# Editing a nanobody against a tail assembly chaperone

The target is a tail assembly chaperone from Streptomycetaceae.

Target sequence: MIISYTPAGGDPERYDARTLRTSEASIVARTIDKTWPQVREGLAEDDLDAMRAVVWVLRKRQDPTLRYGDFDPGVDELTTLYDKDEIEDWVDAGFALGLADPDVTVDQVVVALSGAPKSAADPDHARAYIEKCRAEAEAGKAPAGEAVPEMADAPEQTSSSPSTSRISGPSTSDSSPTS

Starting nanobody, numbered sequentially along the chain: QVQLQESGGGLVQAGGSLRLSCAASGSNFKYFIFGWYRQAPGKEREFVAGISSAGRTEYADSVKGRFTISRDNAKNTVYLQMNSLKPEDTAVYYCAVALSFRGGTVRELLGFPTYWGQGTQVTVSS

A model of the two together, with the target as the first chain:
């Protein structure tokens, strides 16, 4: 999970919550009177206290004298974005879910996932990853038969999977808000 | 291959309790939102309860305070605890799953793509 902080009149800053040390996570949890699992869940829902405390602790690496009370960003200055691993997990899950329904086309899955770049820290990666999965799913629809798959009358085949569902997303448990 | 297996339906007397289960397999369910819907004979399918990937819950007004949705990520299972059952709760109960998107309510988010279980019958006798 990436936290984007855009101070008034300043340039956007990005903070990677995956880089928190255990002691820093404890400071965050105590500062906002929550458990660490509650803080992670809050980040997934743009909880202002969770975002503020995480950014504050990460800024303290460069400015150890920064007080929590003196770090008070505006409500519109903070948001969260999905990192590349989270985007890949999310897109993989979307293809696995959509293609489980035989009435759902690959194009319909792509349209349903078209919001992913807006939530991504790297929108170009999100678009590229969706296109990669789209191409793999279309290739999986080719007949599983023998030598001439481009002939229109190739036999229907069942064993080839459009394989986004076979690829587990990267491990994201330390950056994931899920309990 | 994503699959949903529902269980826990049956016949129960009014005032009784049942727990429905929905076991999910075949994908990473970390980003999934789960919901329970029901359809009584001659009626449209209606929302009962939902739980987001982050654990936020929503309930239909007709079941609020009597039904509790929960999830067990270690078992990839979603539960609907139904207490104080009434004859009007008689229906086929469906588990459904969809991806989590920001900005939606749990009730509205069983958007596309959505995958449905086969349903389990709940009958409440008076």
């Amino acid at each position: 999970m990436i936290i984007s902080y855009t101070p008034a009149g300043g340039d956007p800053e990005r903070y990677d919550a995956r880089t928190l040390r255990t002691s820093e996570a404890s400071i965050v949890a105590r500062t906002i009177d929550k458990t660490w699992p509650q803080v992670r869940e809050g980040l997934a829902e743009d909880d202002l206290d969770a975002m503020r405390a995480v950014v504050w602790v990460l800024r303290k690496r460069q400015d150890p004298t920064l007080r929590y009370g003196d770090f008070d960003p505006g409500v519109d200055e903070l948001t969260t974005l999905y990192d590349k691993d989270e985007i890949e997990d999310w897109v993989d899950a979307g293809f696995a879910l959509g293609l489980a329904d035989p009435d759902v086309t690959v194009d319909q899955v792509v349209v349903a996932l078209s919001g992913a770049p807006k939530s991504a820290a790297d929108p170009d990666h999100a678009r590229a990853y969706i296109e990669k999965c789209r191409a793999e799913a279309e290739a999986g629809k080719a007949p599983a038969g023998e030598a001439v798959p481009e002939m229109a009358d190739a036999p229907e085949q069942t064993s080839s999977s459009p394989s986004t569902s076979r690829i587990s997303g990267p491990s994201t448990s330390d950056s994931s808000p899920t309990s | 291959q994503v699959q949903l297996q529902e269980s826990g339906g049956g016949l129960v007397q009014a005032g009784g309790s049942l727990r429905l289960s929905c076991a999910a397999s075949g994908s990473n369910f970390k980003y999934f939102i789960f919901g329970w819907y029901r359809q009584a004979p001659g009626k449209e399918r209606e929302f009962v309860a939902g739980i987001s990937s982050a654990g936020r819950t929503e309930y239909a007004d007709s079941v609020k305070g009597r039904f509790t949705i929960s999830r067990d990520n270690a078992k990839n299972t979603v539960y609907l605890q139904m207490n104080s059952l009434k004859p009007e709760d008689t229906a086929v109960y469906y588990c459904a799953v969809a991806l989590s998107f920001r900005g939606g309510t749990v009730r509205e988010l069983l958007g596309f793509p959505t995958y449905w279980g086969q349903g389990t019958q709940v009958t409440v006798s008076s």

Every structure and binding outcome here is a computer prediction, not a measurement.

## CDR1 at positions 28 and 32

N28H is likely neutral for binding, relative to the starting design. The binder's Asn28 only grazes the target's Asp89 and Ala93, while the larger histidine rests against Asp92 and Ala93. The pose shifts and the binder's Tyr115 loses contact with target Leu97, which may cancel any gain. The start remains the working design.

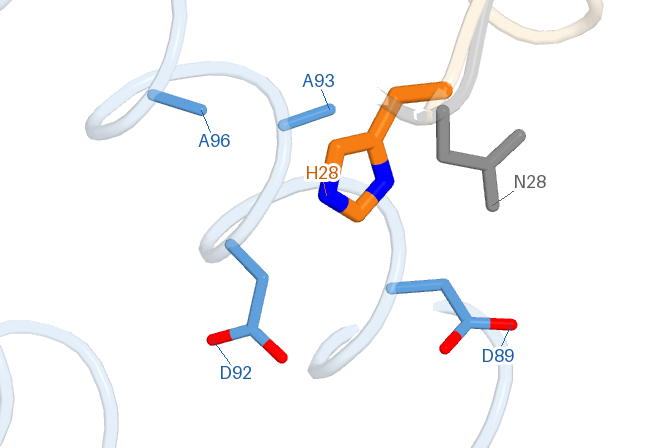
N28H near the target's Asp89, Asp92 and Ala93, with the old side chain gray, the new one orange and target residues blue. Throughout, dashed lines are the polar contacts of just the one model drawn; the text follows the consensus of the predictions, so the two can differ.

The binder bearing F32M is predicted to underperform the working design. Its Phe32 lies against Ala93 and Leu97 on a target helix, and methionine yields no reliable pose. A flexible chain may cover this nonpolar patch less well than a flat ring. Phe32 stays.

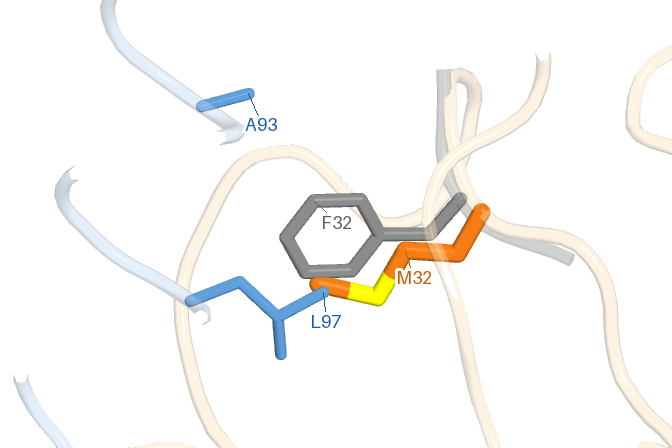
F32M beside the target's Ala93 and Leu97.

## The far end of CDR3 and its surroundings

With P113L, predicted binding is far better than that of the working design. The binder's Pro113 sits against the target's Leu97 and Gly98. Leucine contacts Gly98 and Ala112 instead, so its longer nonpolar side chain plausibly bridges two target helices. As the binder repositions, its Arg102 picks up target Tyr82 and its Gln118 meets Thr164, though its Phe112 leaves Val104. P113L enters the working design.

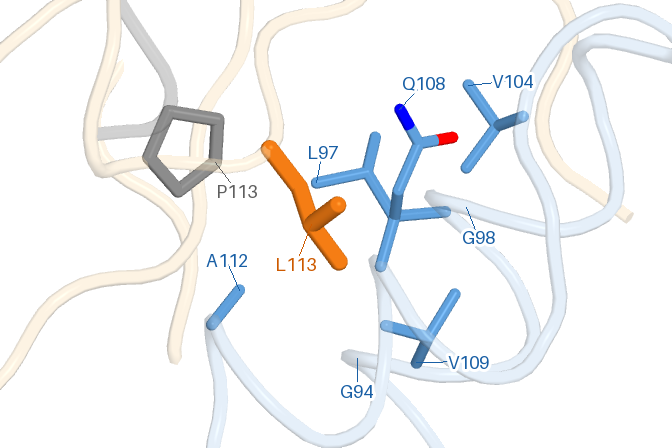
P113L among the target's Leu97, Gly98, Val109 and Ala112.

In the presence of F32L and A98L, modelled binding appears greatly diminished. Beforehand, the binder's Phe32 covers target Ala93 and Leu97, and its Ala98 just brushes Leu97. The variant has no dependable pose. Losing the ring or crowding position 98 could be responsible, and neither edit is kept.

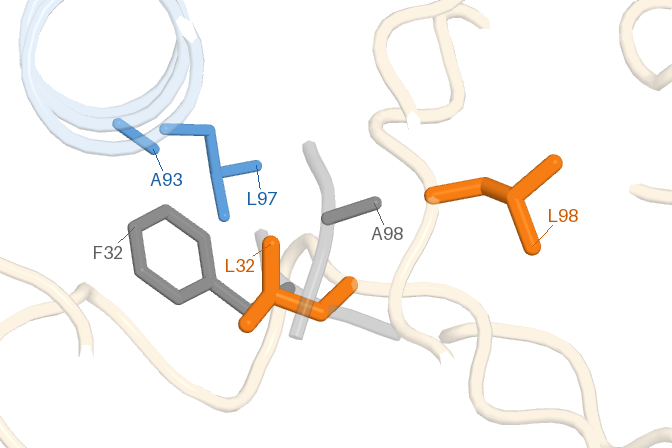
F32L and A98L near the target's Ala93 and Leu97.

F101I with Y115N is likely neutral for binding. The binder's Phe101 lies against target Trp90, which isoleucine only skims. Its Tyr115 spans the target's Leu97, Ala100 and Ser165, while asparagine keeps just Leu97 and hydrogen bonds to that residue's backbone. This bond, and a new contact from binder Val97 to Leu97 in the shifted pose, may offset the smaller side chains. The working design is unchanged.

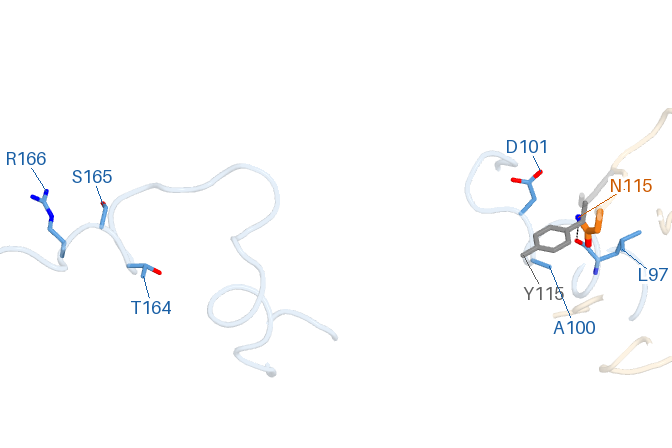
Y115N beside the target's Leu97, Ala100 and Ser165.

The design carrying Y31G and Y115V is expected to perform much like the working design. Glycine gives up the contacts that binder Tyr31 makes in CDR1 with target Asp89 and Trp90, and valine at 115 retains only target Leu97. However, the pose changes and the binder's Phe29 settles onto Asp89, Trp90 and Ala93, apparently standing in for the missing ring. Neither edit carries forward.

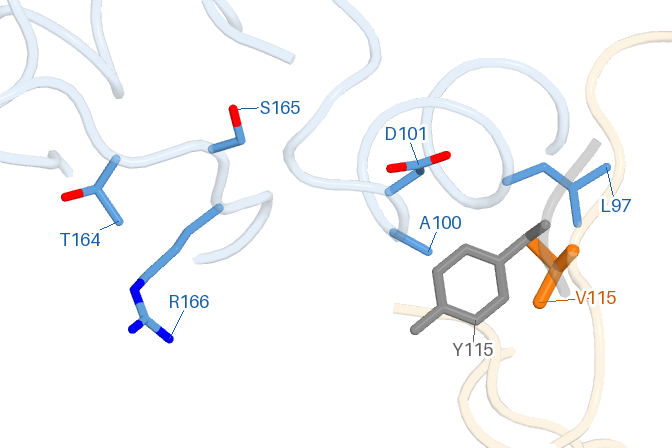
Y115V near the target's Leu97, Ala100 and Ser165.

## CDR2 and the target's Glu45

Predicted binding with A54G is about equal to that of the working design. The binder's Ala54 rests against target Glu45. Glycine trades that contact for a backbone hydrogen bond to the same glutamate, and binder Ser52 adds another. The exchange looks roughly even, and Ala54 stays.

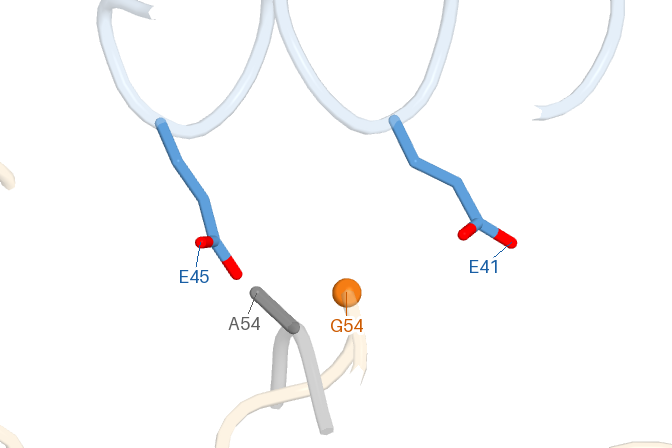
A54G next to the target's Glu41 and Glu45.

## CDR1 and CDR3 along the Leu97 helix

With N28K and Y115D, predicted binding falls sharply. The binder's Asn28 grazes target Ala93, whereas lysine finds no lasting partner. Aspartate at 115 loses most of the tyrosine's contacts and only brushes target Leu97. Since the similarly sized asparagine was tolerated, negative charge near the target's Asp101 is a reasonable suspect, although the lysine may contribute. Both edits are dropped.

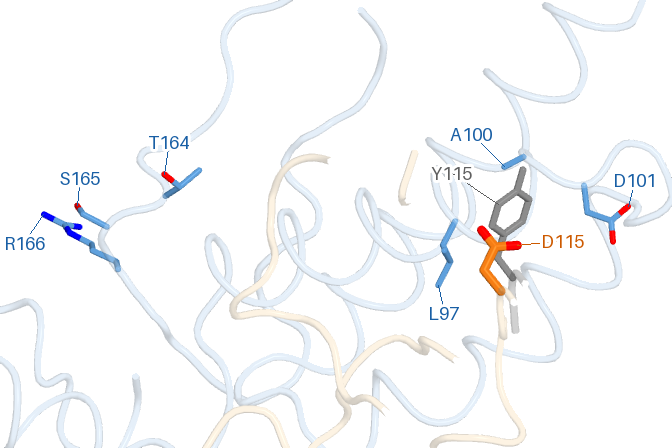
Y115D near the target's Leu97, Ala100 and Asp101.

S27G with L99F is likely very detrimental to binding. The binder's Ser27 lightly touches target Ala93 and Ala96, and its Leu99 nestles against Trp90, Ala93 and Gly94. No trustworthy pose emerges for the variant. Phenylalanine may be too bulky for the leucine's niche, or glycine may loosen CDR1. The working design keeps both original residues.

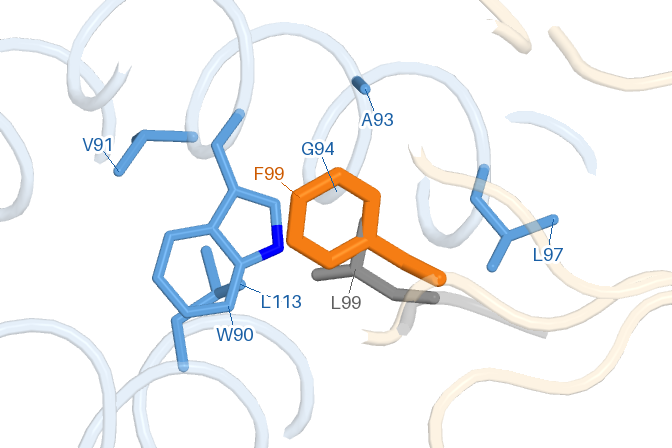
L99F laid onto the earlier design's pose, among the target's Trp90, Ala93 and Gly94.

The binder bearing F32Y and G111Q is predicted to outperform the working design. Tyr32 preserves the phenylalanine's contacts with target Ala93 and Leu97, and adds a hydrogen bond to the Ala93 backbone. In the adjusted pose, binder Asn28 also settles against Ala93 and binder Val97 against Leu97. Position 111 has no steady target contact as either glycine or glutamine. The tyrosine offers the more visible explanation, but neither edit is tested alone. Both join the working design.

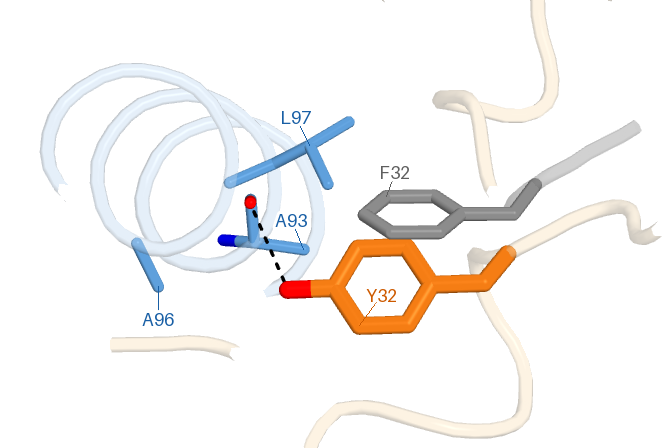
F32Y beside the target's Ala93, Ala96 and Leu97.

## CDR3 and the target's Asp46

For R102E, predicted binding is far worse than that of the working design. The binder's Arg102 forms a salt bridge with target Asp46, hydrogen bonds to Thr80 and leans on Thr80 and Tyr82. Glutamate holds none of these, and the pose shifts. Reversing the charge probably turns attraction to Asp46 into repulsion. Arg102 is retained.

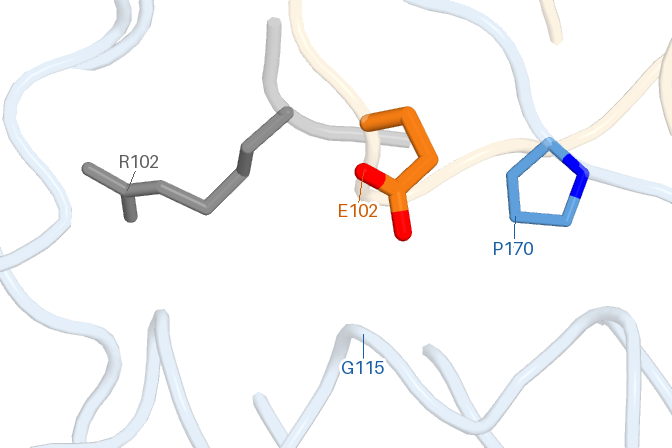
R102E, with the old binder laid onto the new pose and the target's Gly115 and Pro170 drawn.

## Around the target's Trp90

In the presence of Y31L, modelled binding appears much weaker. The binder's Tyr31 contacts target Asp89 and Trp90, while leucine contacts Asp89 and Ala93 in an altered pose. Binder Gln1 also loses a hydrogen bond to the backbone of target Leu99. Glycine at 31 was tolerated in an earlier pairing, so tyrosine itself is not indispensable. Perhaps the difference is that Phe29 covered Trp90 then, and no such replacement appears here. Tyr31 stays.

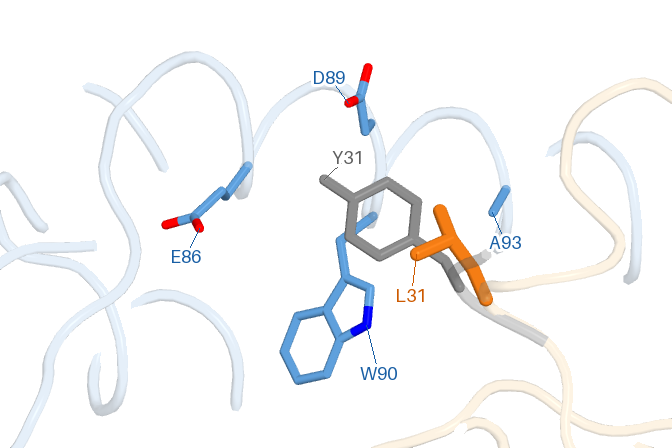
Y31L near the target's Asp89, Trp90 and Ala93.

F101P with T114V is likely to harm binding substantially. The binder's Phe101 lies against target Trp90 and Ala112, but proline barely reaches Trp90. Position 114 makes no stable target contact before or after. Isoleucine at 101 was tolerated with similarly light contact, so proline's constraint on the CDR3 backbone may matter more than the lost ring. An effect of the valine cannot be excluded, and both edits are discarded.

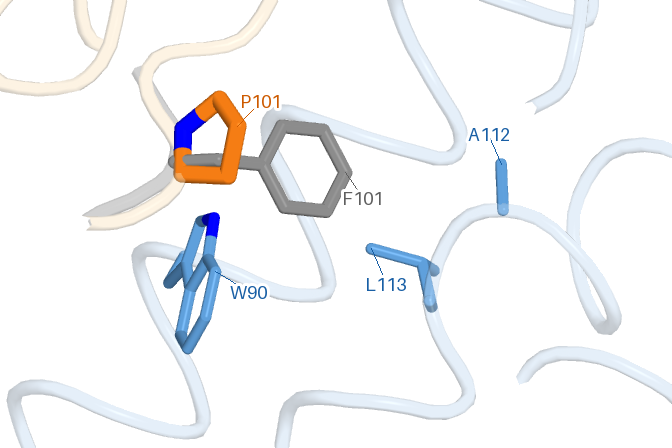
F101P beside the target's Trp90, Ala112 and Leu113.

## The base of CDR3 and the target's Asp101

The design with A98F and Y115E is predicted to fall far short of the working design. The binder's Ala98 only skims target Leu97, while its Tyr115 now lies along Leu97, Ala100 and Asp101. The variant gives no credible pose. Added bulk at 98 and an acid facing Asp101 are both plausible causes, and neither edit is adopted.

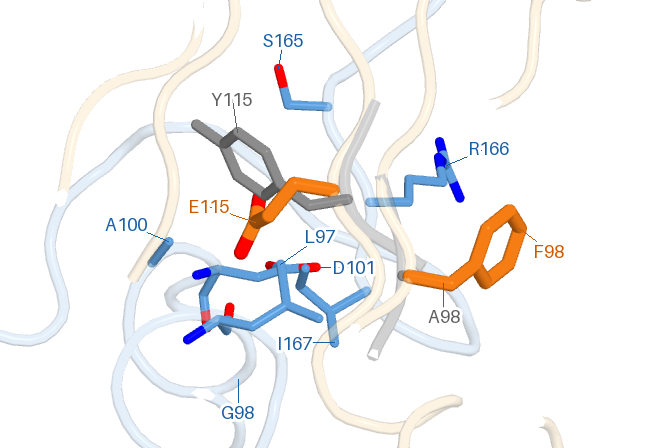
Y115E and A98F laid onto the earlier design's pose, near the target's Leu97, Ala100 and Asp101.

Expected binding for T114I with Y115E is far below that of the working design. Isoleucine at 114 grazes target Asp101, where threonine had no steady contact. Glu115 replaces the tyrosine's packing with a negative charge close to that same aspartate, suggesting repulsion. The pose moves, and although binder Tyr31 gains a hydrogen bond to target Asp89, binder Gln1 and Val2 lose theirs to the target's backbone. The pair is not kept.

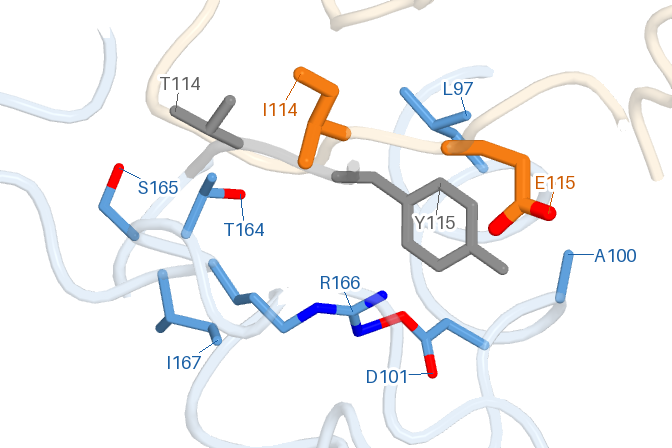
Y115E and T114I near the target's Leu97, Ala100 and Asp101.

## CDR3 between the target's Asp46 and Thr80

With R102K, predicted binding improves. Like arginine, the binder's Lys102 forms a salt bridge with target Asp46 and a hydrogen bond to Thr80. It gives up packing against Thr80 and Tyr82, but rests against Asp46 and also bonds to the Thr80 backbone. In the shifted pose, binder Ser53 and the Ala54 backbone gain hydrogen bonds to target Glu45. The more compact positive group may let CDR2 seat better. R102K enters the working design.

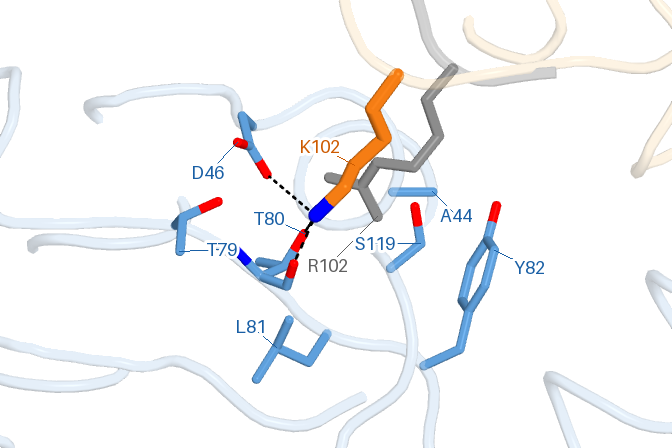
R102K among the target's Asp46, Thr80 and Tyr82.

## The whole interface

The best design combines F32Y, R102K, G111Q and P113L. It has a confidently modelled interface and is predicted to bind far better than the start.

Final sequence: QVQLQESGGGLVQAGGSLRLSCAASGSNFKYYIFGWYRQAPGKEREFVAGISSAGRTEYADSVKGRFTISRDNAKNTVYLQMNSLKPEDTAVYYCAVALSFKGGTVRELLQFLTYWGQGTQVTVSS

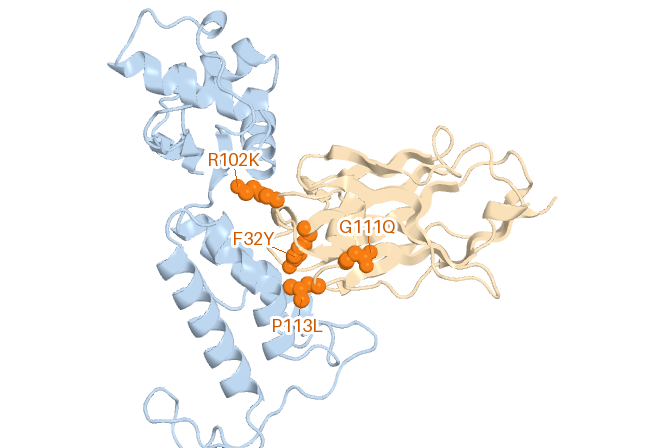
The final complex, with the target pale blue, the binder pale orange and side chains that differ from the start as orange spheres.

The predictions favor covering the target's Trp90, Ala93 and Leu97 with aromatic and nonpolar side chains. On the binder, that means tyrosine or a substitute ring near position 31, an aromatic at 32 and leucine at 99. Leucine at 113, reaching target Ala112, brings the largest predicted gain. Position 101 accepts phenylalanine or, in the pairing tried, isoleucine.

At the target's acidic patch, the predictions favor a positive charge at binder position 102, preferably lysine, to engage Asp46 and Thr80. The binder's Ser52, Ser53 and Ala54 backbone supply hydrogen bonds to target Glu45, and its Arg56 adds a salt bridge.

The clearest edits to avoid are glutamate at binder position 102, leucine at 31 and methionine at 32. Position 115 tolerates smaller neutral residues, but every design with an acid there fares much worse. That warning comes from paired edits, as do the more tentative ones against extra bulk at 98 or 99 and proline at 101.